The target is a HypC/HybG/HupF family hydrogenase formation chaperone from the Patescibacteria group.

Target sequence: MCVTFPGKIISKKGMTAVVESNGRKVEIKIDAVPDVKKEDWILVYGDLALKRMSKKEAEETIKILSND

Starting antibody Fv, numbered sequentially along each chain: VH: EVQLQQSGPELVKPGASVKMSCKASGYVPRSAIFHWNKQSHGKSLEWIGYIIVHLEHTGYNHKFKGKATLTVDKSSSTAYMDVRTLTSEDSAVYYCGRDHKGILDYWGQGTTLTVSS VL: DVLMTQTPLSLPVSLGDQASISCRSSQTLVDVWGENILEWYLQKPGQSPKLLIYKASNRASGVPDRFSGSGSGTDFTLKISRVEAEDLGVYYCFQLLHLPPTFGGGTKLEIK

The two are predicted to dock like this:
Amino acid sequence: MCVTFPGKIISKKGMTAVVESNGRKVEIKIDAVPDVKKEDWILVYGDLALKRMSKKEAEETIKILSND
Amino acid sequence: EVQLQQSGPELVKPGASVKMSCKASGYVPRSAIFHWNKQSHGKSLEWIGYIIVHLEHTGYNHKFKGKATLTVDKSSSTAYMDVRTLTSEDSAVYYCGRDHKGILDYWGQGTTLTVSS
Amino acid sequence: DVLMTQTPLSLPVSLGDQASISCRSSQTLVDVWGENILEWYLQKPGQSPKLLIYKASNRASGVPDRFSGSGSGTDFTLKISRVEAEDLGVYYCFQLLHLPPTFGGGTKLEIK
């Protein structure tokens, strides 16, 4: 089942990206955030990138998710 | 058990705006996501958009960008949708849904909007 | 946008019959983990939709085992082994793999 979790862009090919999220590397669709680059943080939902995140925002989100 | 209570029916004139609400009760994680869907009479559902509560981040179906605006009150776990510049084509039942593990498994009862002169 | 095509649009049945509803998507609904991200909902008259099936084949909590989902990729089927009166209504397939999420046009299950 899908949950939201921050992920970090490893590489990009067209409208997909390899993202490291929650200890895993996964291919993610980036249609909603086509301008992301390597090392950018994103919010992952299933195999979708929902928004670009700052590193600080990603860390805060991980903290919230660990408390939920 | 999670329950989503939506605001009551609205009868409005063309050109007006309406703001409807969706209040969640029961256990609602801070990471909750609310979705909104439109159903015109006798037709299928159209997805409007989502809002992620703790980030107040929204995403919209391109068809509803500029038409619908989604907001949330974090403290009360209440999602809102403002629909502007109303026409008869906006007459529909509007549903909120809570995303649970990637699925819309909790739906509100719907808010009926009727736009009539 | 991903087009979700349901057939038939209307499915008249007698109580106790088997029912079969098809949903076809214009793009694959297989995610990066190999899961088919396809949901089925039932909307009874005057009610909100209720989740029946998620990930193409998993029954949601409280859904009777006479409901089963199958299929993969772009072709999916919902089956009801023995239709009961409470099963009547409109069935929708739904995908949330591609933005924007989209619903099928619906299949009305009704008495002959």

Every structure and every verdict on binding here comes from computation, not from experiment.

The first variant changes heavy glycine 102 to valine and light leucine 96 to valine. The glycine grazes target Cys2 and Tyr45, and the leucine rests against Tyr45. The pair is predicted to diminish binding greatly, and the starting design remains the incumbent. No reliable pose emerges. Valine may crowd the glycine's space or shorten the leucine's reach, but the effects cannot be separated.

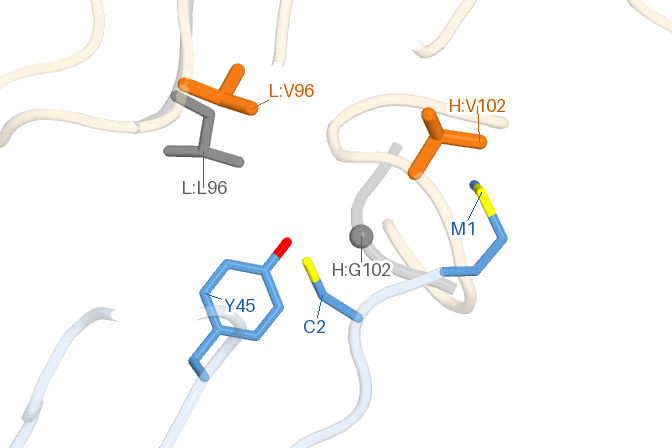
Valines at heavy 102 and light 96, laid onto the incumbent's pose near target Met1, Cys2 and Tyr45, with old side chains gray, new ones orange and target residues blue. Dashes in these pictures mark polar contacts in a single prediction; the description keeps to bonds found in a majority of the models.

Next, heavy serine 31 goes to asparagine and heavy leucine 55 to tyrosine. The serine and its backbone position provide hydrogen bonding to target Asp68, while the leucine lies against target Met53 and Glu57. This variant is expected to be a much weaker binder and is dropped. Its placement is uncertain, though either larger side chain could disturb a close fit.

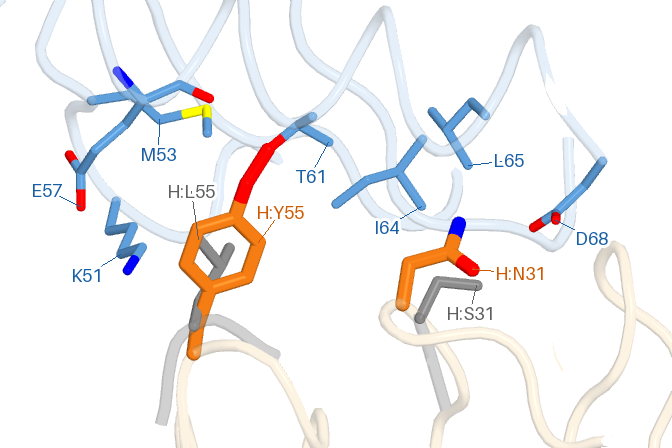
Heavy Asn31 and Tyr55 with target Met53, Glu57, Ile64 and Asp68.

Heavy tyrosine 50 to proline is paired with heavy glycine 102 to asparagine. The tyrosine contacts target Leu50, and the glycine sits at the edge of target Cys2 and Tyr45. The result is a far poorer predicted binder, so the incumbent stays. There is no trustworthy pose to inspect. Proline removes both an aromatic surface and a backbone hydrogen-bond donor, which could unsettle the antibody itself.

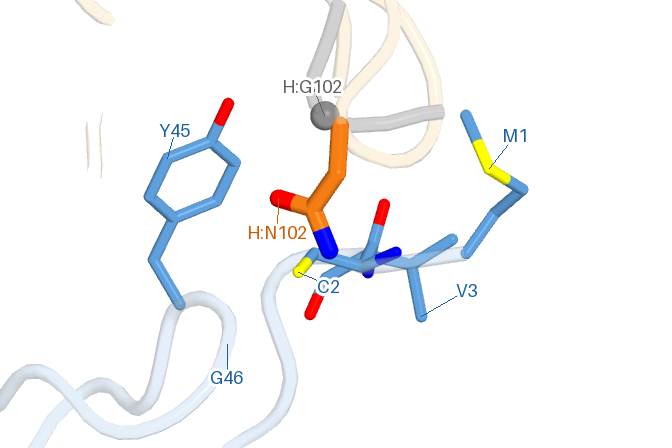
Heavy Asn102, laid onto the incumbent's pose near target Cys2, Val3 and Tyr45.

Four edits come together: heavy tyrosine 27 to glutamate, heavy glycine 102 to tyrosine, light leucine 96 to isoleucine and light leucine 99 to asparagine. Heavy Tyr27 brushes target Asp68, and Gly102 brushes target Cys2 and Tyr45. The leucines contact target Tyr45 and Leu48, respectively. Together the edits are predicted to diminish binding sharply, and none is kept. The complex cannot be modelled with confidence; bulk at heavy 102 is one suspect among several.

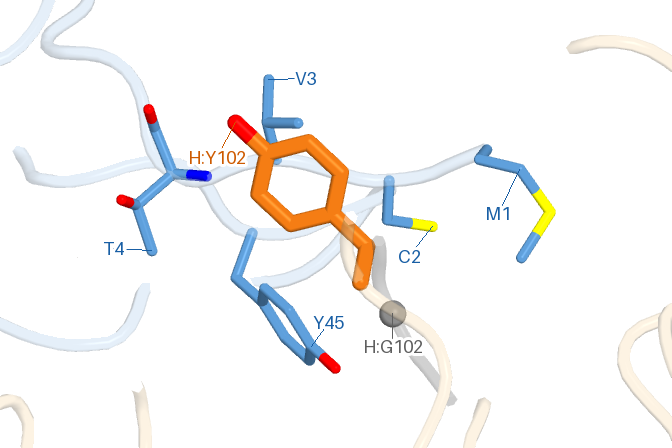
Heavy Tyr102, laid onto the incumbent's pose near target Met1 through Thr4 and Tyr45.

Another variant takes heavy isoleucine 33 to leucine and heavy glycine 102 to glutamate. The isoleucine leans on target Tyr45, which the glycine also skims, along with Cys2. A much weaker binder is expected, and the incumbent is unchanged. Again no dependable pose forms. The failure of these varied replacements for Gly102 suggests limited room there, although each comes with other edits.

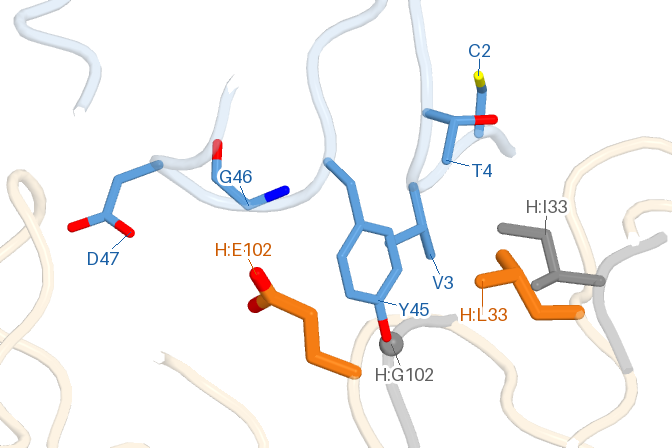
Heavy Leu33 and Glu102 with target Cys2, Val3, Thr4 and Tyr45.

Now heavy histidine 100 goes to tyrosine and light aspartate 31 to serine. The histidine has no lasting target contact, and the aspartate lies just within reach of target Asp47. This variant is a better predicted binder and becomes the incumbent. Heavy Tyr100 touches target Asp68 lightly, while light Ser31 makes no steady contact. Elsewhere, heavy Leu55 gains target Leu43 and light Leu99 loses target Leu48. Removing a negative charge near Asp47 plausibly eases repulsion, but the tyrosine may also contribute.

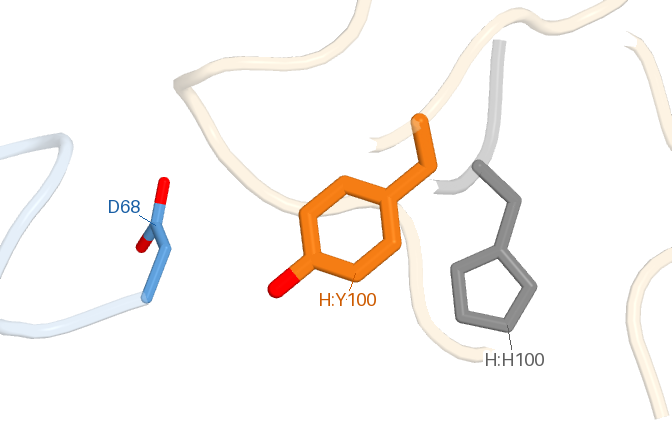
Heavy histidine 100 to tyrosine beside target Asp68, with the old binder laid onto the new pose.

The next edits are heavy isoleucine 52 to valine, heavy leucine 55 to phenylalanine, light leucine 97 to tyrosine and light leucine 99 to glycine. Heavy Ile52 grazes target Thr4 and Leu43, and heavy Leu55 nestles against target Leu43, Met53 and Glu57. Light Leu97 skims target Tyr45 and Gly46, while light Leu99 now rests on Tyr45. The set is predicted to diminish binding severely and is discarded. No convincing pose remains. A ring may fit poorly at heavy 55, and glycine strips away a nonpolar contact with Tyr45.

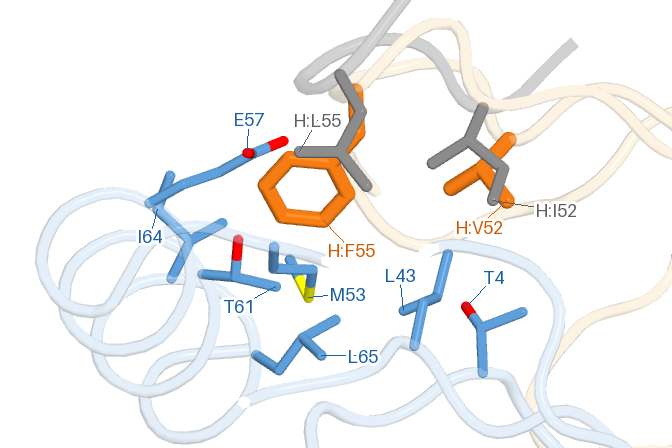
Heavy Val52 and Phe55 with target Thr4, Leu43, Met53 and Glu57.

Heavy histidine 57 to glutamate arrives with light leucine 96 to isoleucine. The histidine lies against target Lys51, and the leucine has a backbone hydrogen bond with target Tyr45. The variant is expected to be a stronger binder, and both edits carry forward. Heavy Glu57 forms a salt bridge with Lys51 and also contacts target Leu43, while light Ile96 keeps the hydrogen bond. Light Val32 and Trp33 gain target Phe5, Trp33 bonds to the backbone of target Cys2, and heavy Leu55 loses target Glu57. The new charge pair is the likeliest explanation, though it is not tested alone.

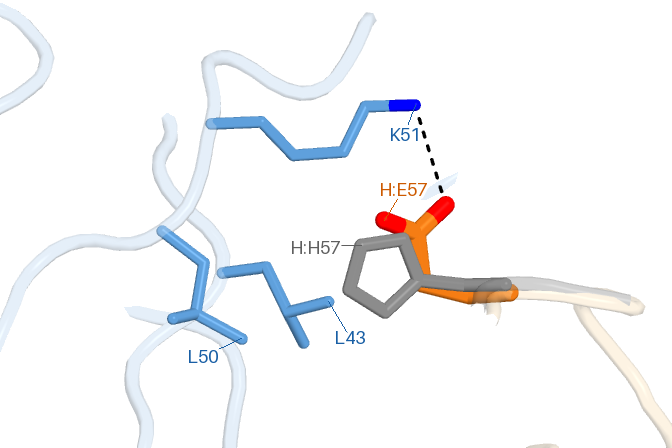
Heavy histidine 57 to glutamate with target Leu43, Leu50 and Lys51.

The following variant changes heavy glutamate 57 to aspartate, heavy tyrosine 100 to serine, light serine 31 to threonine and light valine 32 to proline. The glutamate holds target Lys51 and Leu43, and the tyrosine now sits against target Asp68. The serine has no steady partner, while the valine contacts target Phe5, Val26 and Asp47. This is a much poorer predicted binder, and the incumbent stands. Its pose is unresolved. Shorter side chains may lose reach, and proline may distort the loop carrying light Trp33.

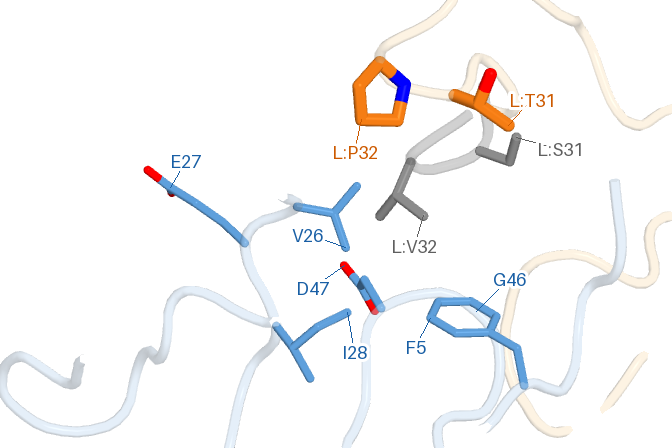
Light Thr31 and Pro32, laid onto the incumbent's pose near target Phe5, Val26 and Asp47.

Heavy aspartate 99 to glutamate is combined with heavy glycine 102 to serine. In the incumbent, the aspartate has no persistent target contact and the glycine only brushes target Val3. Predicted binding is essentially unchanged, so the edits are not adopted. Heavy Glu99 also lacks a partner, but Ser102 hydrogen-bonds to the backbone of target Met1 and Val3, and light Glu35 gains a bond to the Met1 backbone. Serine appears small enough to fit. New hydrogen bonds need not bring a gain, perhaps because they replace bonds to water.

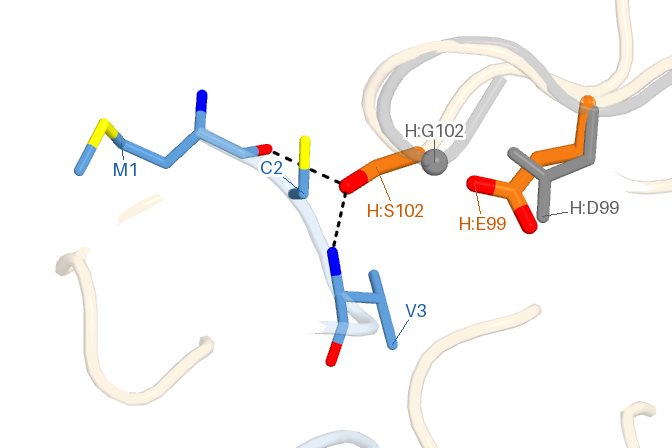
Heavy Glu99 and Ser102 with target Met1, Cys2 and Val3.

In the light chain, isoleucine 37 goes to phenylalanine and leucine 99 to asparagine. The isoleucine grazes target Val3, and the leucine lies on target Tyr45. These edits are predicted to diminish binding heavily and are left behind. Without a credible pose, the cause is open: phenylalanine may be too bulky, or asparagine too polar for the Tyr45 ring.

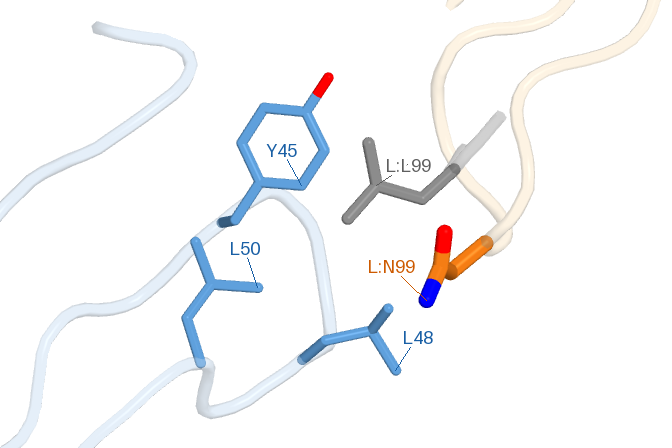
Light leucine 99 to asparagine with target Tyr45, Leu48 and Leu50.

Heavy aspartate 99 to glutamate and heavy glycine 102 to serine return, joined by heavy alanine 32 to leucine and light isoleucine 96 to leucine. Neither the alanine nor the aspartate steadily touches the target. The glycine skims target Val3, and the isoleucine has the backbone bond with target Tyr45. This combination is predicted to boost binding and becomes the incumbent.

Heavy Ser102 now presses against Val3 and bonds to its backbone, while light Leu96 retains the Tyr45 bond. Light Ile37 settles against Val3, and heavy Pro29 loses its hold on target Asp68. Since the glutamate and serine changed little by themselves, the gain seems to need one or both leucines. The contacts do not explain why, as heavy Leu32, like Glu99, has no steady target partner.

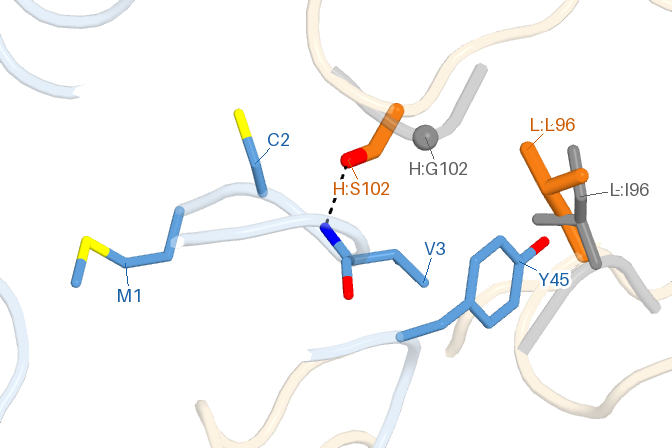
Heavy Ser102 and light Leu96 with target Met1, Cys2, Val3 and Tyr45.

Next come heavy proline 29 to asparagine, heavy serine 102 to tyrosine, light valine 32 to phenylalanine and light tryptophan 33 to isoleucine. The proline is marginally in touch with target Asp68, the serine holds target Val3, and the valine meets target Phe5, Val26 and Asp47. The tryptophan spans target Met1, Phe5, Ser21, Arg24 and Val26 and bonds to the Cys2 backbone. The variant is expected to be a far weaker binder and is rejected. No pose is well supported. Isoleucine offers neither the indole's breadth nor its hydrogen-bond donor, and the new rings may crowd their sites.

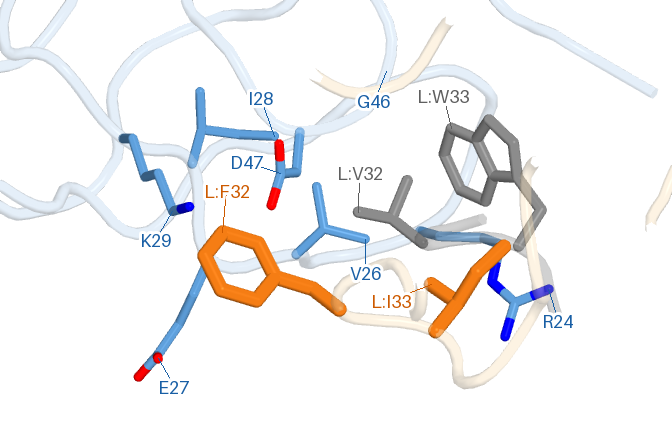
Light Phe32 and Ile33 with target Arg24, Val26, Glu27 and Asp47.

Heavy glutamate 57 to aspartate is now paired with light proline 101 to histidine. The glutamate contacts target Leu43 and salt-bridges target Lys51, while the proline grazes target Tyr45. The result is a poorer predicted binder, so the incumbent holds. Heavy Asp57 keeps the salt bridge but loses the close packing with both residues. Light His101 lies against Tyr45 and hydrogen-bonds to it, and light Leu97 gains target Gly46. However, light Leu96 loses its Tyr45 bond, and light Val32 and Trp33 lose target Phe5. Charge alone may not suffice at heavy 57, or the histidine may shift the light chain.

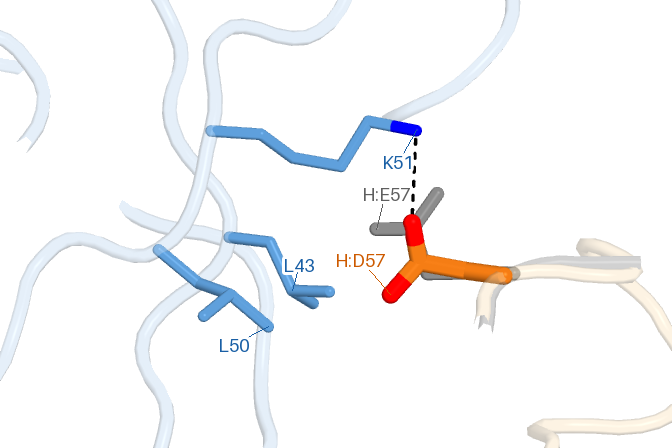
Heavy glutamate 57 to aspartate with target Leu43, Leu50 and Lys51.

Light valine 32 to tyrosine comes with light tryptophan 33 to tyrosine. Both original residues contact target Phe5 and Val26; the valine adds Asp47, and the tryptophan adds Met1, Cys2, Ser21 and Arg24. A much weaker binder is expected, and neither edit is retained. The tyrosines form new hydrogen bonds, Tyr32 to the backbone of target Glu27 and Tyr33 to target Asn22, and heavy Ser102 bonds to the target Met1 backbone. Yet neither tyrosine reaches Phe5, the Cys2 bond disappears, and heavy Tyr50 and Glu57 lose target Tyr45 and Leu43, respectively. The polar gains apparently cannot replace the lost nonpolar fit.

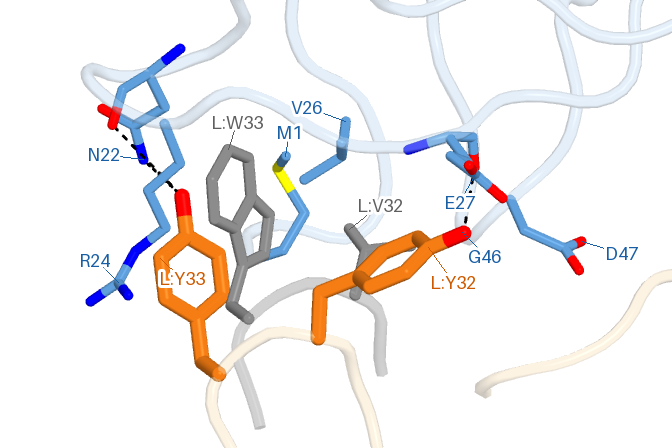
Light Tyr32 and Tyr33 with target Met1, Asn22, Arg24, Val26 and Glu27.

Heavy arginine 30 to phenylalanine is tried with heavy serine 102 to isoleucine. The arginine lies along target Ile64 and has a backbone hydrogen bond with target Asp68, while the serine holds target Val3. The pair is predicted to diminish binding greatly, leaving the incumbent in place. The model finds no secure pose. Isoleucine adds bulk and removes the hydroxyl, and phenylalanine removes a positive charge near the target's acidic end.

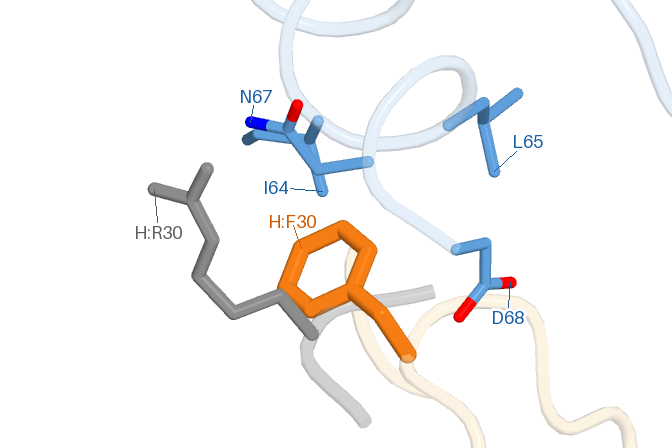
Heavy arginine 30 to phenylalanine with target Ile64, Leu65, Asn67 and Asp68.

The best design overall is the twelfth variant, a far better predicted binder than the start, with a confidently modelled interface. It carries heavy Leu32, Glu57, Glu99, Tyr100 and Ser102 and light Ser31, with light 96 restored to leucine.

Final sequence: VH: EVQLQQSGPELVKPGASVKMSCKASGYVPRSLIFHWNKQSHGKSLEWIGYIIVHLEETGYNHKFKGKATLTVDKSSSTAYMDVRTLTSEDSAVYYCGREYKSILDYWGQGTTLTVSS VL: DVLMTQTPLSLPVSLGDQASISCRSSQTLVSVWGENILEWYLQKPGQSPKLLIYKASNRASGVPDRFSGSGSGTDFTLKISRVEAEDLGVYYCFQLLHLPPTFGGGTKLEIK

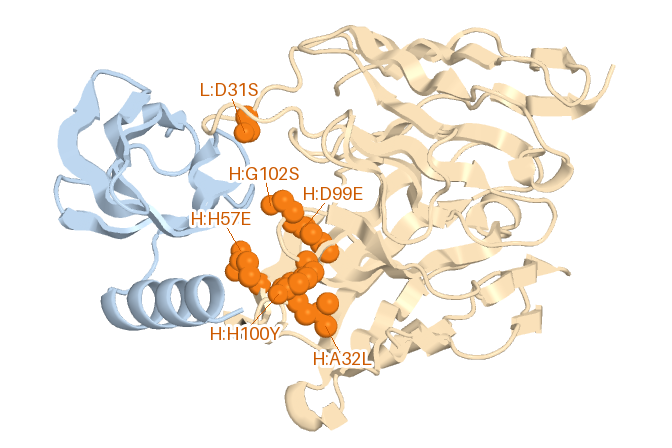
The final complex, with the target pale blue, the binder pale orange and side chains that differ from the start as orange spheres.

The predictions favor a binder that covers this target's nonpolar patches with closely fitting side chains. Light Val32 and Trp33 supply a compact residue and a broad indole over target Phe5 and Val26. Heavy Tyr50 and light Leu99 meet target Tyr45, whose backbone-mediated bond with light 96 accommodates leucine or isoleucine. Heavy Leu55 covers target Leu43 and Met53.

Among polar contacts, the predictions favor glutamate at heavy 57, long enough to reach Leu43 while pairing with target Lys51, and a small serine at heavy 102 beside target Val3. Heavy Arg30, Ser31, His54 and Tyr100 hold the target's far end around Thr61, Ile64 and Asp68, and a neutral residue at light 31 appears to suit the neighborhood of target Asp47.

The predictions disfavor anything larger than serine at heavy 102, rings at heavy 55 or light 32, and loss of light Trp33 or Leu99. Because these edits always come in groups, each caution is an inference, as is the broader one against trading nonpolar fit for extra hydrogen bonds.